Engineer: One isoleucine, on a strand near the start of Spiroplasma holo-[acyl-carrier-protein] synthase, meets both helices and the strand of our 64-residue minibinder.

The target sequence is: MNKIGIDIIEIKRLRNWKKLFKKILHEDEIKIFQKFNTKKRKNEFLAGRWAAKEALMKILNKDITMNLINIGYKNNKPVFLNEGYENYNISISHETKYCVAVAIDLDFKEA

The starting binder is: DDDDDDDEDDRLIRLLVEAAAELIDEYAGPNTRFEIVYLASSDLSPKARARLIEALEEFLASRQ

Predicted structure:
């Protein structure tokens, strides 16, 4: 059964990112986060990761500690890097005020 | 104020639909069926969240 999950996060909620990013980001994601030069980019990155991880947690119906979820990039697109997450895909979009994340679970295991 | 809220909601709906379409076109194809799992976002009013969920349901139905 294929599942789709959605989260939307207002980017300004992350203006206090110095207290939040270690709770949201995997250690590999922190390396990416720290390379951004502006507060705007840091906030957009945090919002995207938060929204994507919330969307995934909803389709799995599980409380996963967010900083254990590792989102990286393939072909300039966000992907989950965790083992066992191969069937999960995400899209992250931004506009001035909001970040939107959509996650899908393509369950090909049904036999 | 009311018009501004509707314009903002429309922009968010467009972002959501475009994000979903991008994923489905890349990974799933147009005939794939989905169970929609709704997320309550505390950042959106209940009205705006309902409109976004309805837009997603309409989009998925239109691709069947």
């Amino acid at each position: 059964m294929n599942k789709i999950g959605i989260d939307i996060i207002e980017i300004k909620r992350l203006r206090n990112w110095k207290k939040l990013f270690k709770k949201i980001l995997h250690e590999d994601e922190i390396k990416i986060f720290q390379k951004f030069n502006t507060k705007k980019r840091k906030n957009e990155f945090l919002a995207g990761r938060w929204a994507a991880k919330e969307a995934l947690m909803k389709i799995l119906n599980k409380d996963i500690t967010m900083n254990l979820i590792n989102i990286g990039y393939k072909n300039n697109k966000p992907v989950f890097l965790n083992e066992g997450y191969e069937n999960y895909n995400i899209s992250i979009s931004h506009e001035t005020k909001y970040c939107v994340a959509v996650a899908i679970d393509l369950d090909f295991k049904e036999a | 104020d009311d018009d501004d809220d509707d314009d903002e909601d429309d922009r968010l709906i467009r972002l959501l639909v475009e994000a979903a379409a991008e994923l489905i076109d890349e990974y799933a194809g147009p005939n794939t069926r989905f169970e929609i799992v709704y997320l309550a976002s505390s950042d959106l009013s209940p009205k705006a969240r309902a409109r976004l969920i309805e837009a997603l349901e309409e989009f998925l139905a239109s691709r069947q």

Analyst: That is the target's I6. All the structures and outcomes here are computed, and none is measured.

Engineer: The first step edits the binder with A19→F and E22→Q. A19 grazes target S91, S93 and V102, while E22 has no steady partner. What happens?

Analyst: It ranks worse than the start, with no reliable placement. Phenylalanine may be too bulky where this helix lies against the target's sheet.

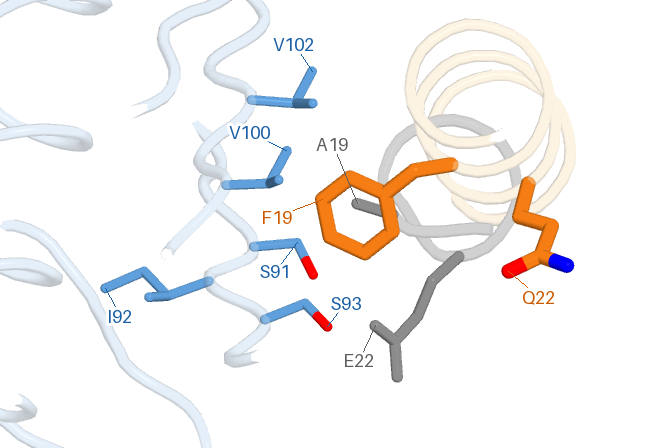
A19→F and E22→Q near target S91, S93 and V102, with old side chains gray, new ones orange and target residues blue. Dashes in these pictures mark polar contacts in a single prediction; the text goes by what most predictions agree on, which may be fewer bonds.

Engineer: What about R11→V, L23→F and S41→E? R11 salt-bridges target E95, L23 covers the patch around target I90, V102 and I104, and S41 hydrogen-bonds target I8's backbone.

Analyst: The variant comes out behind in the prediction. Its binding mode is uncertain, so no single edit can be blamed.

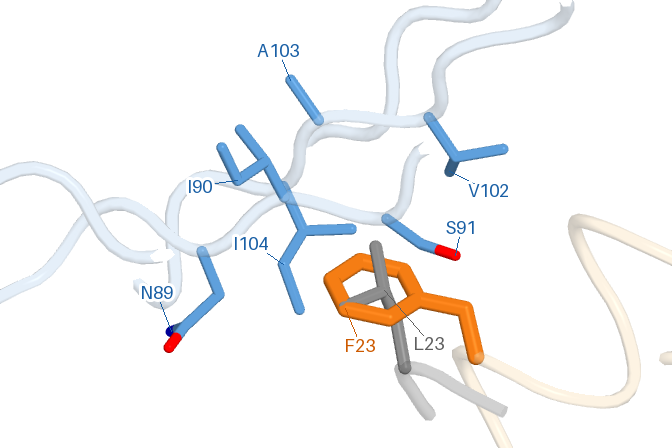
L23→F beside target I90, V102 and I104.

Engineer: And A19→P with L23→E, where A19 skims the target's sheet and L23 rests on it?

Analyst: Those rank worse. E23 keeps only target S91 and I104. A charge probably suits this largely nonpolar patch poorly, and proline may distort the helix.

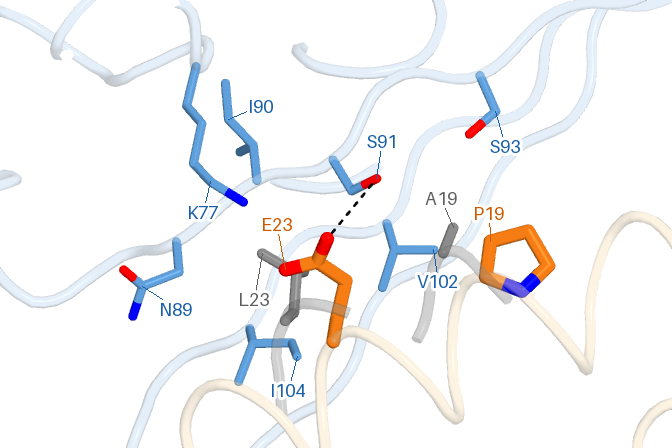
L23→E and A19→P facing target S91, S93, V102 and I104.

Engineer: Take S41→A, D43→S and L44→V. S41 and L44 contact target I8, while D43 bonds to target E10's backbone and pairs with R13.

Analyst: The design ranks worse and cannot be placed confidently. Removing polar anchors may loosen this loop.

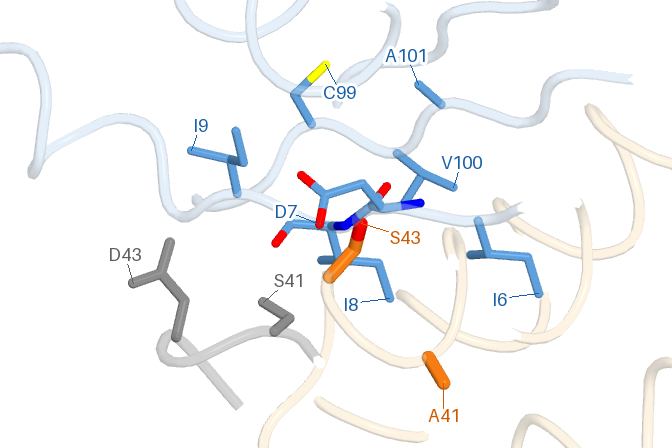
D43→S and S41→A, overlaid on the earlier pose near target D7, I8 and I9.

Engineer: Suppose D43→S comes with Y27→N. D43 has those same partners, and Y27 leans on target N89.

Analyst: That pair comes out behind, with no dependable pose to explain why. The start remains the incumbent, our best so far.

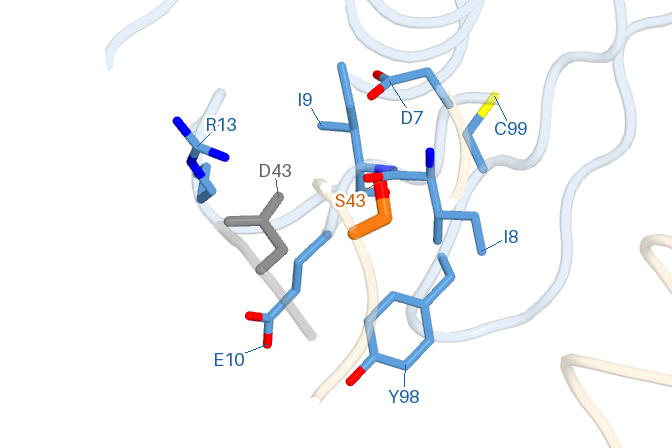
D43→S, overlaid on the earlier pose near target E10 and R13.

Engineer: How do S42→D and L44→W fare? S42 hydrogen-bonds target R13, and L44 touches target I8.

Analyst: They rank about level and are not kept. D42 has no steady partner and W44 still touches I8, suggesting that S42's bond is dispensable.

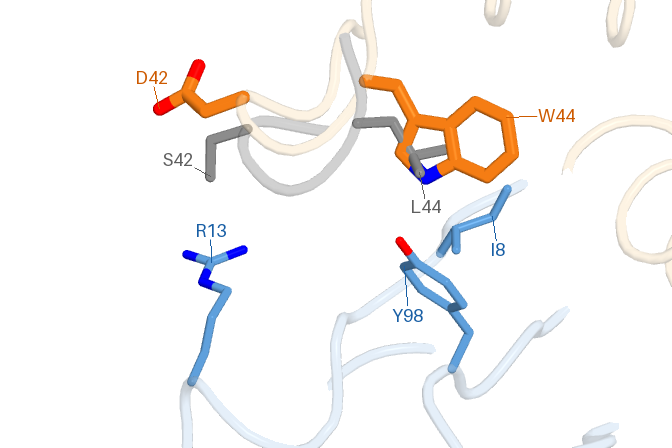
L44→W and S42→D near target I8, R13 and Y98.

Engineer: What does A19→T do alone, given alanine's faint contact with target S91, S93 and V102?

Analyst: It ranks better and becomes the incumbent. T19 sits against all three and hydrogen-bonds S93. Threonine seems to fill a small gap while offering a hydroxyl to a polar neighbour.

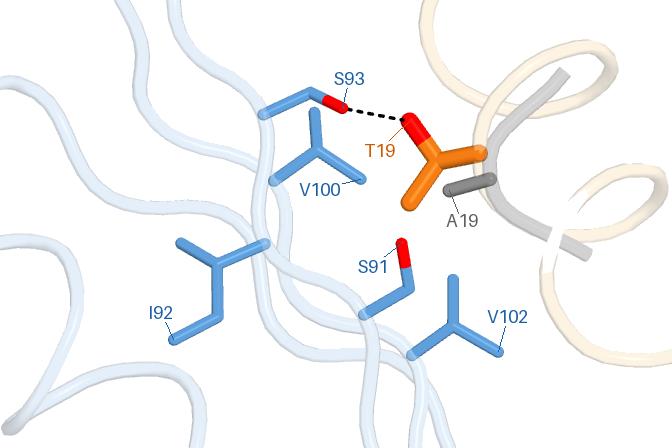
A19→T against target S91, S93 and V102.

Engineer: Next come D1→W, L12→F and E35→D. D1 is free, L12 touches target I8 and Y98, and E35 pairs its backbone with target N2 and I4.

Analyst: This step ranks worse. W1 stays free and D35 keeps the pairing, but F12 loses I8 and binder E8 loses its bond to Y98. The ring may fit this corner less well.

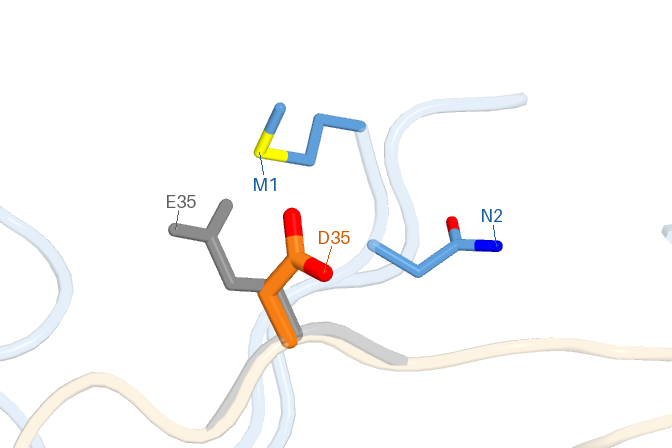
E35→D beside target M1 and N2.

Engineer: And L15→M with V37→M? L15 lies on target S93, H94, E95 and V100, and V37 on target K3 and I59.

Analyst: The ranking hardly moves, so the incumbent stays. Both methionines keep those contacts, and M15 adds target Y98. Both sites apparently tolerate a longer nonpolar chain.

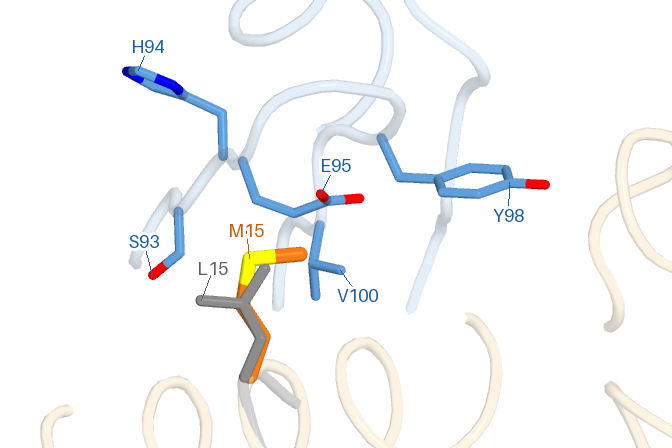
L15→M among target S93, H94, E95, Y98 and V100.

Engineer: Consider L39→K and D43→S. L39 touches target I6, and D43 sits against the like-charged target E10.

Analyst: It is roughly a tie, and neither is kept. K39 reaches target K58, S43 has no steady partner, and binder Y38 loses hydrogen bonds to target I6 and D7. Those losses may offset any relief from repulsion.

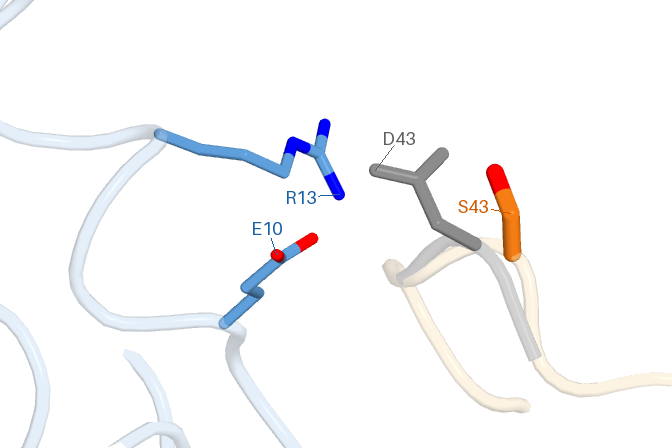
D43→S near target E10 and R13.

Engineer: What of I36→M, V37→Y and Y38→F along the strand? I36 touches target I4, V37 meets target K3 and I59, and Y38 contacts target I6, D7 and K58.

Analyst: Together they come out ahead in the prediction and are carried forward. M36 adds I6, Y37 adds K58 and a backbone bond to I6, and F38 covers I6 and target I8. Better nonpolar coverage and strand pairing probably help, though no edit is isolated.

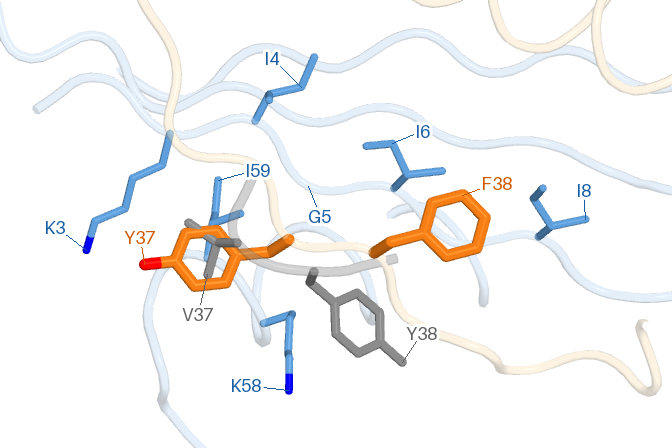
V37→Y and Y38→F near target K3, I6, I8, K58 and I59.

Engineer: Now R11→W and A20→N, where R11 pairs with target E95 and A20 rests on target V102?

Analyst: They rank far worse, leaving no trustworthy pose. Asparagine may crowd a tight nonpolar contact, and tryptophan cannot make the salt bridge.

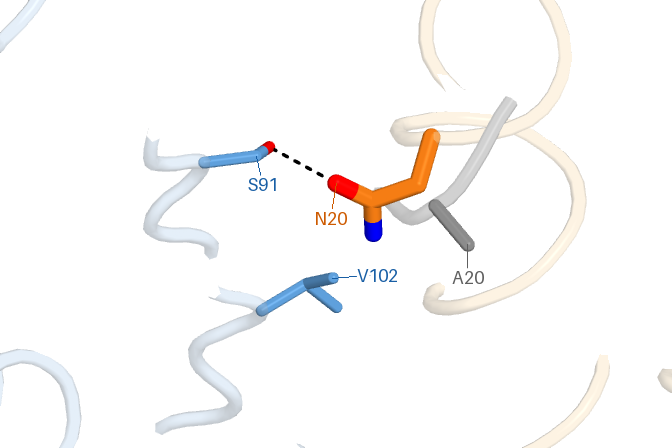
A20→N beside target S91 and V102.

Engineer: How about L23→Q and E26→W? L23 still covers the patch around target V102, and E26 salt-bridges target K77.

Analyst: This variant comes out far behind. Q23 bonds to target I90's backbone but loses target N89 and A103, while W26 merely leans on K77. A hydrogen bond seemingly cannot repay the lost packing and charge pairing.

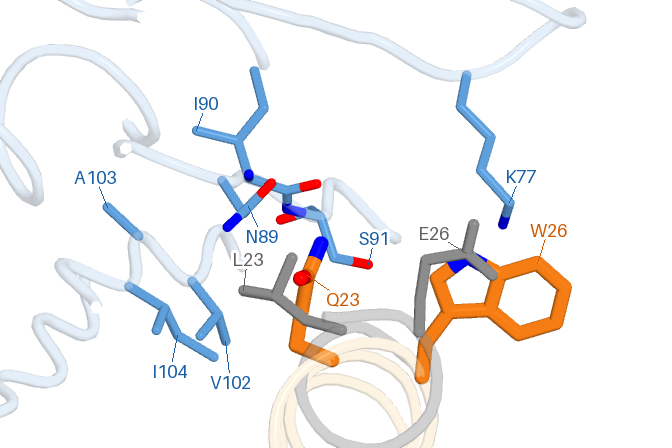
L23→Q and E26→W near target K77, I90, V102 and I104.

Engineer: Then A20→G and F34→M? A20 touches target V102, and F34 nestles among target N2, K3, I4, I104 and L106.

Analyst: The pair ranks far worse, and its placement is unresolved. Glycine may weaken the helix, and methionine may not fill the ring's space.

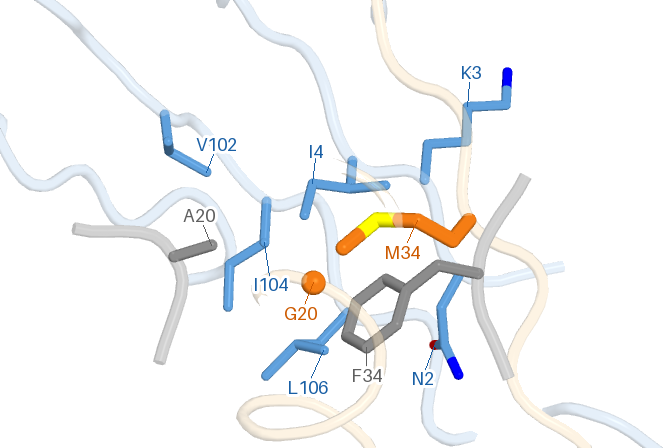
F34→M and A20→G, overlaid on the earlier pose near target I4, V102, I104 and L106.

Engineer: What follows from F34→K, M36→V and S42→R? F34 occupies that pocket, M36 touches target I4 and I6, and S42 brushes target R13.

Analyst: The prediction puts them far behind. K34 retains only I4, and V36 and R42 make just glancing contacts. Lost hydrophobic packing is the likely cost.

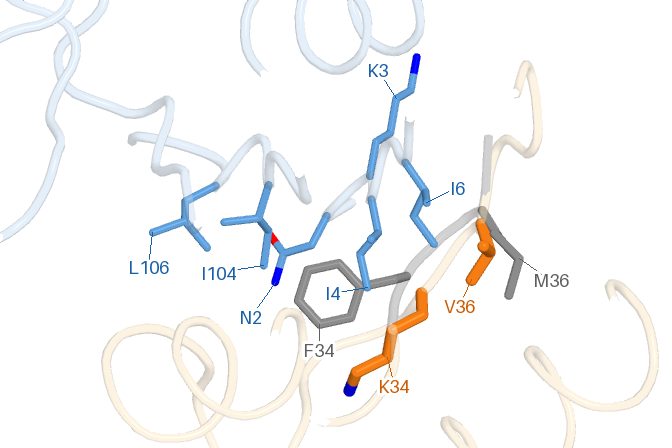
F34→K and M36→V near target I4, I6, I104 and L106.

Engineer: And D43→S with L44→V? D43 lies near target E10's negative charge, and L44 touches target I8 and Y98.

Analyst: They rank better, giving a new incumbent. S43 hydrogen-bonds E10 and Y98, plausibly replacing repulsion with attraction, and V44 keeps Y98. Their earlier setback may reflect S41→A, but the surrounding design also differs.

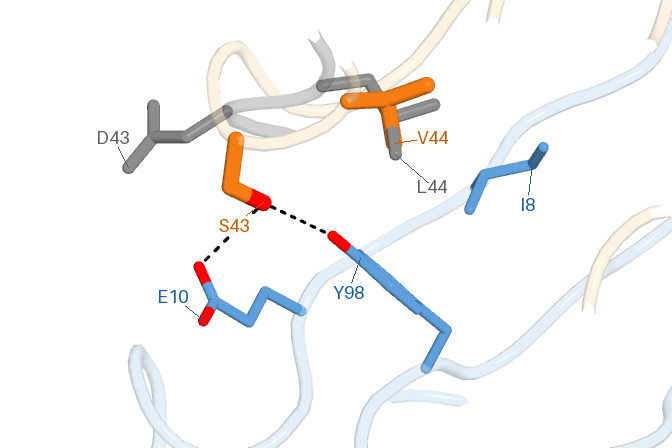
D43→S and L44→V near target I8, E10 and Y98.

Engineer: What about L23→I and L39→K? L23 covers its usual patch, while L39 touches target D7 and pairs its backbone with target I6 and I8.

Analyst: They come out ahead and are kept. I23 has the same partners as leucine, and K39 keeps the pairing while lying against target K58 despite their like charges. The contacts do not clearly explain the gain.

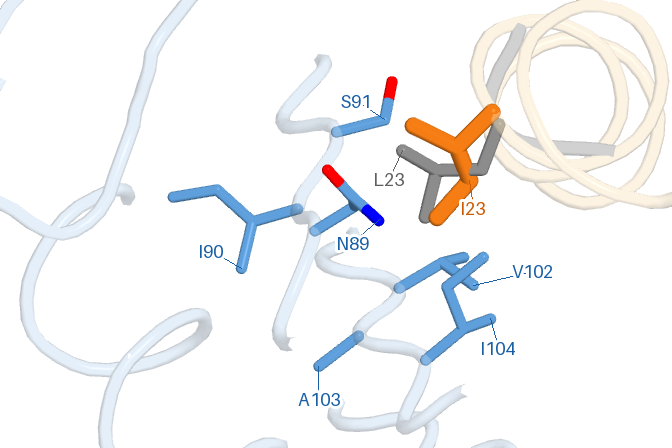
L23→I against target N89, I90, V102 and I104.

Engineer: Which design is best overall?

Analyst: That incumbent, which ranks far better than the start and has a confident predicted interface. It carries A19→T, L23→I, I36→M, V37→Y, Y38→F, L39→K, D43→S and L44→V.

Its sequence is: DDDDDDDEDDRLIRLLVETAAEIIDEYAGPNTRFEMYFKASSSVSPKARARLIEALEEFLASRQ

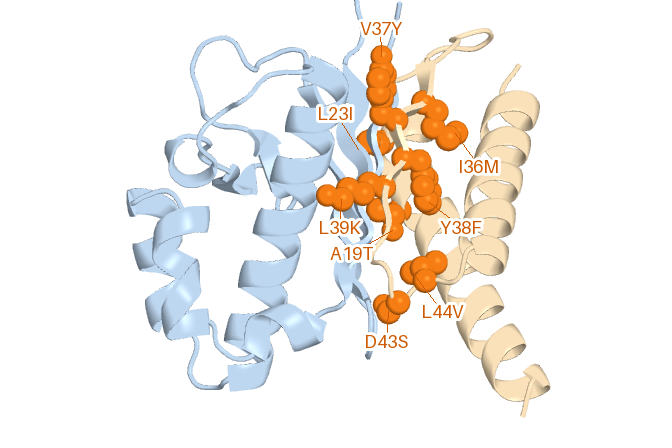
The final complex, with the target pale blue, the binder pale orange and side chains that differ from the start as orange spheres.

Engineer: So what does this target want from a binder?

Analyst: The predictions favor a strand that pairs its backbone along target N2 to I8, with a helix lying across the neighbouring sheet. On and beside that binder strand, they favor large hydrophobic or aromatic side chains: F34 in its pocket, then M36, Y37 and F38. On the helix, they favor a compact hydroxyl-bearing residue at 19, alanine at 20, a branched aliphatic residue at 23 and an acid at 26 facing target K77. In the binder's loop, they favor keeping S41 and placing a small neutral hydrogen-bond donor at 43, near target E10.

Since most edits come in groups, the warnings are tentative. The predictions argue against a bulky ring or proline at 19, glycine or asparagine at 20, polar or aromatic residues at 23, and giving up the ring at 34.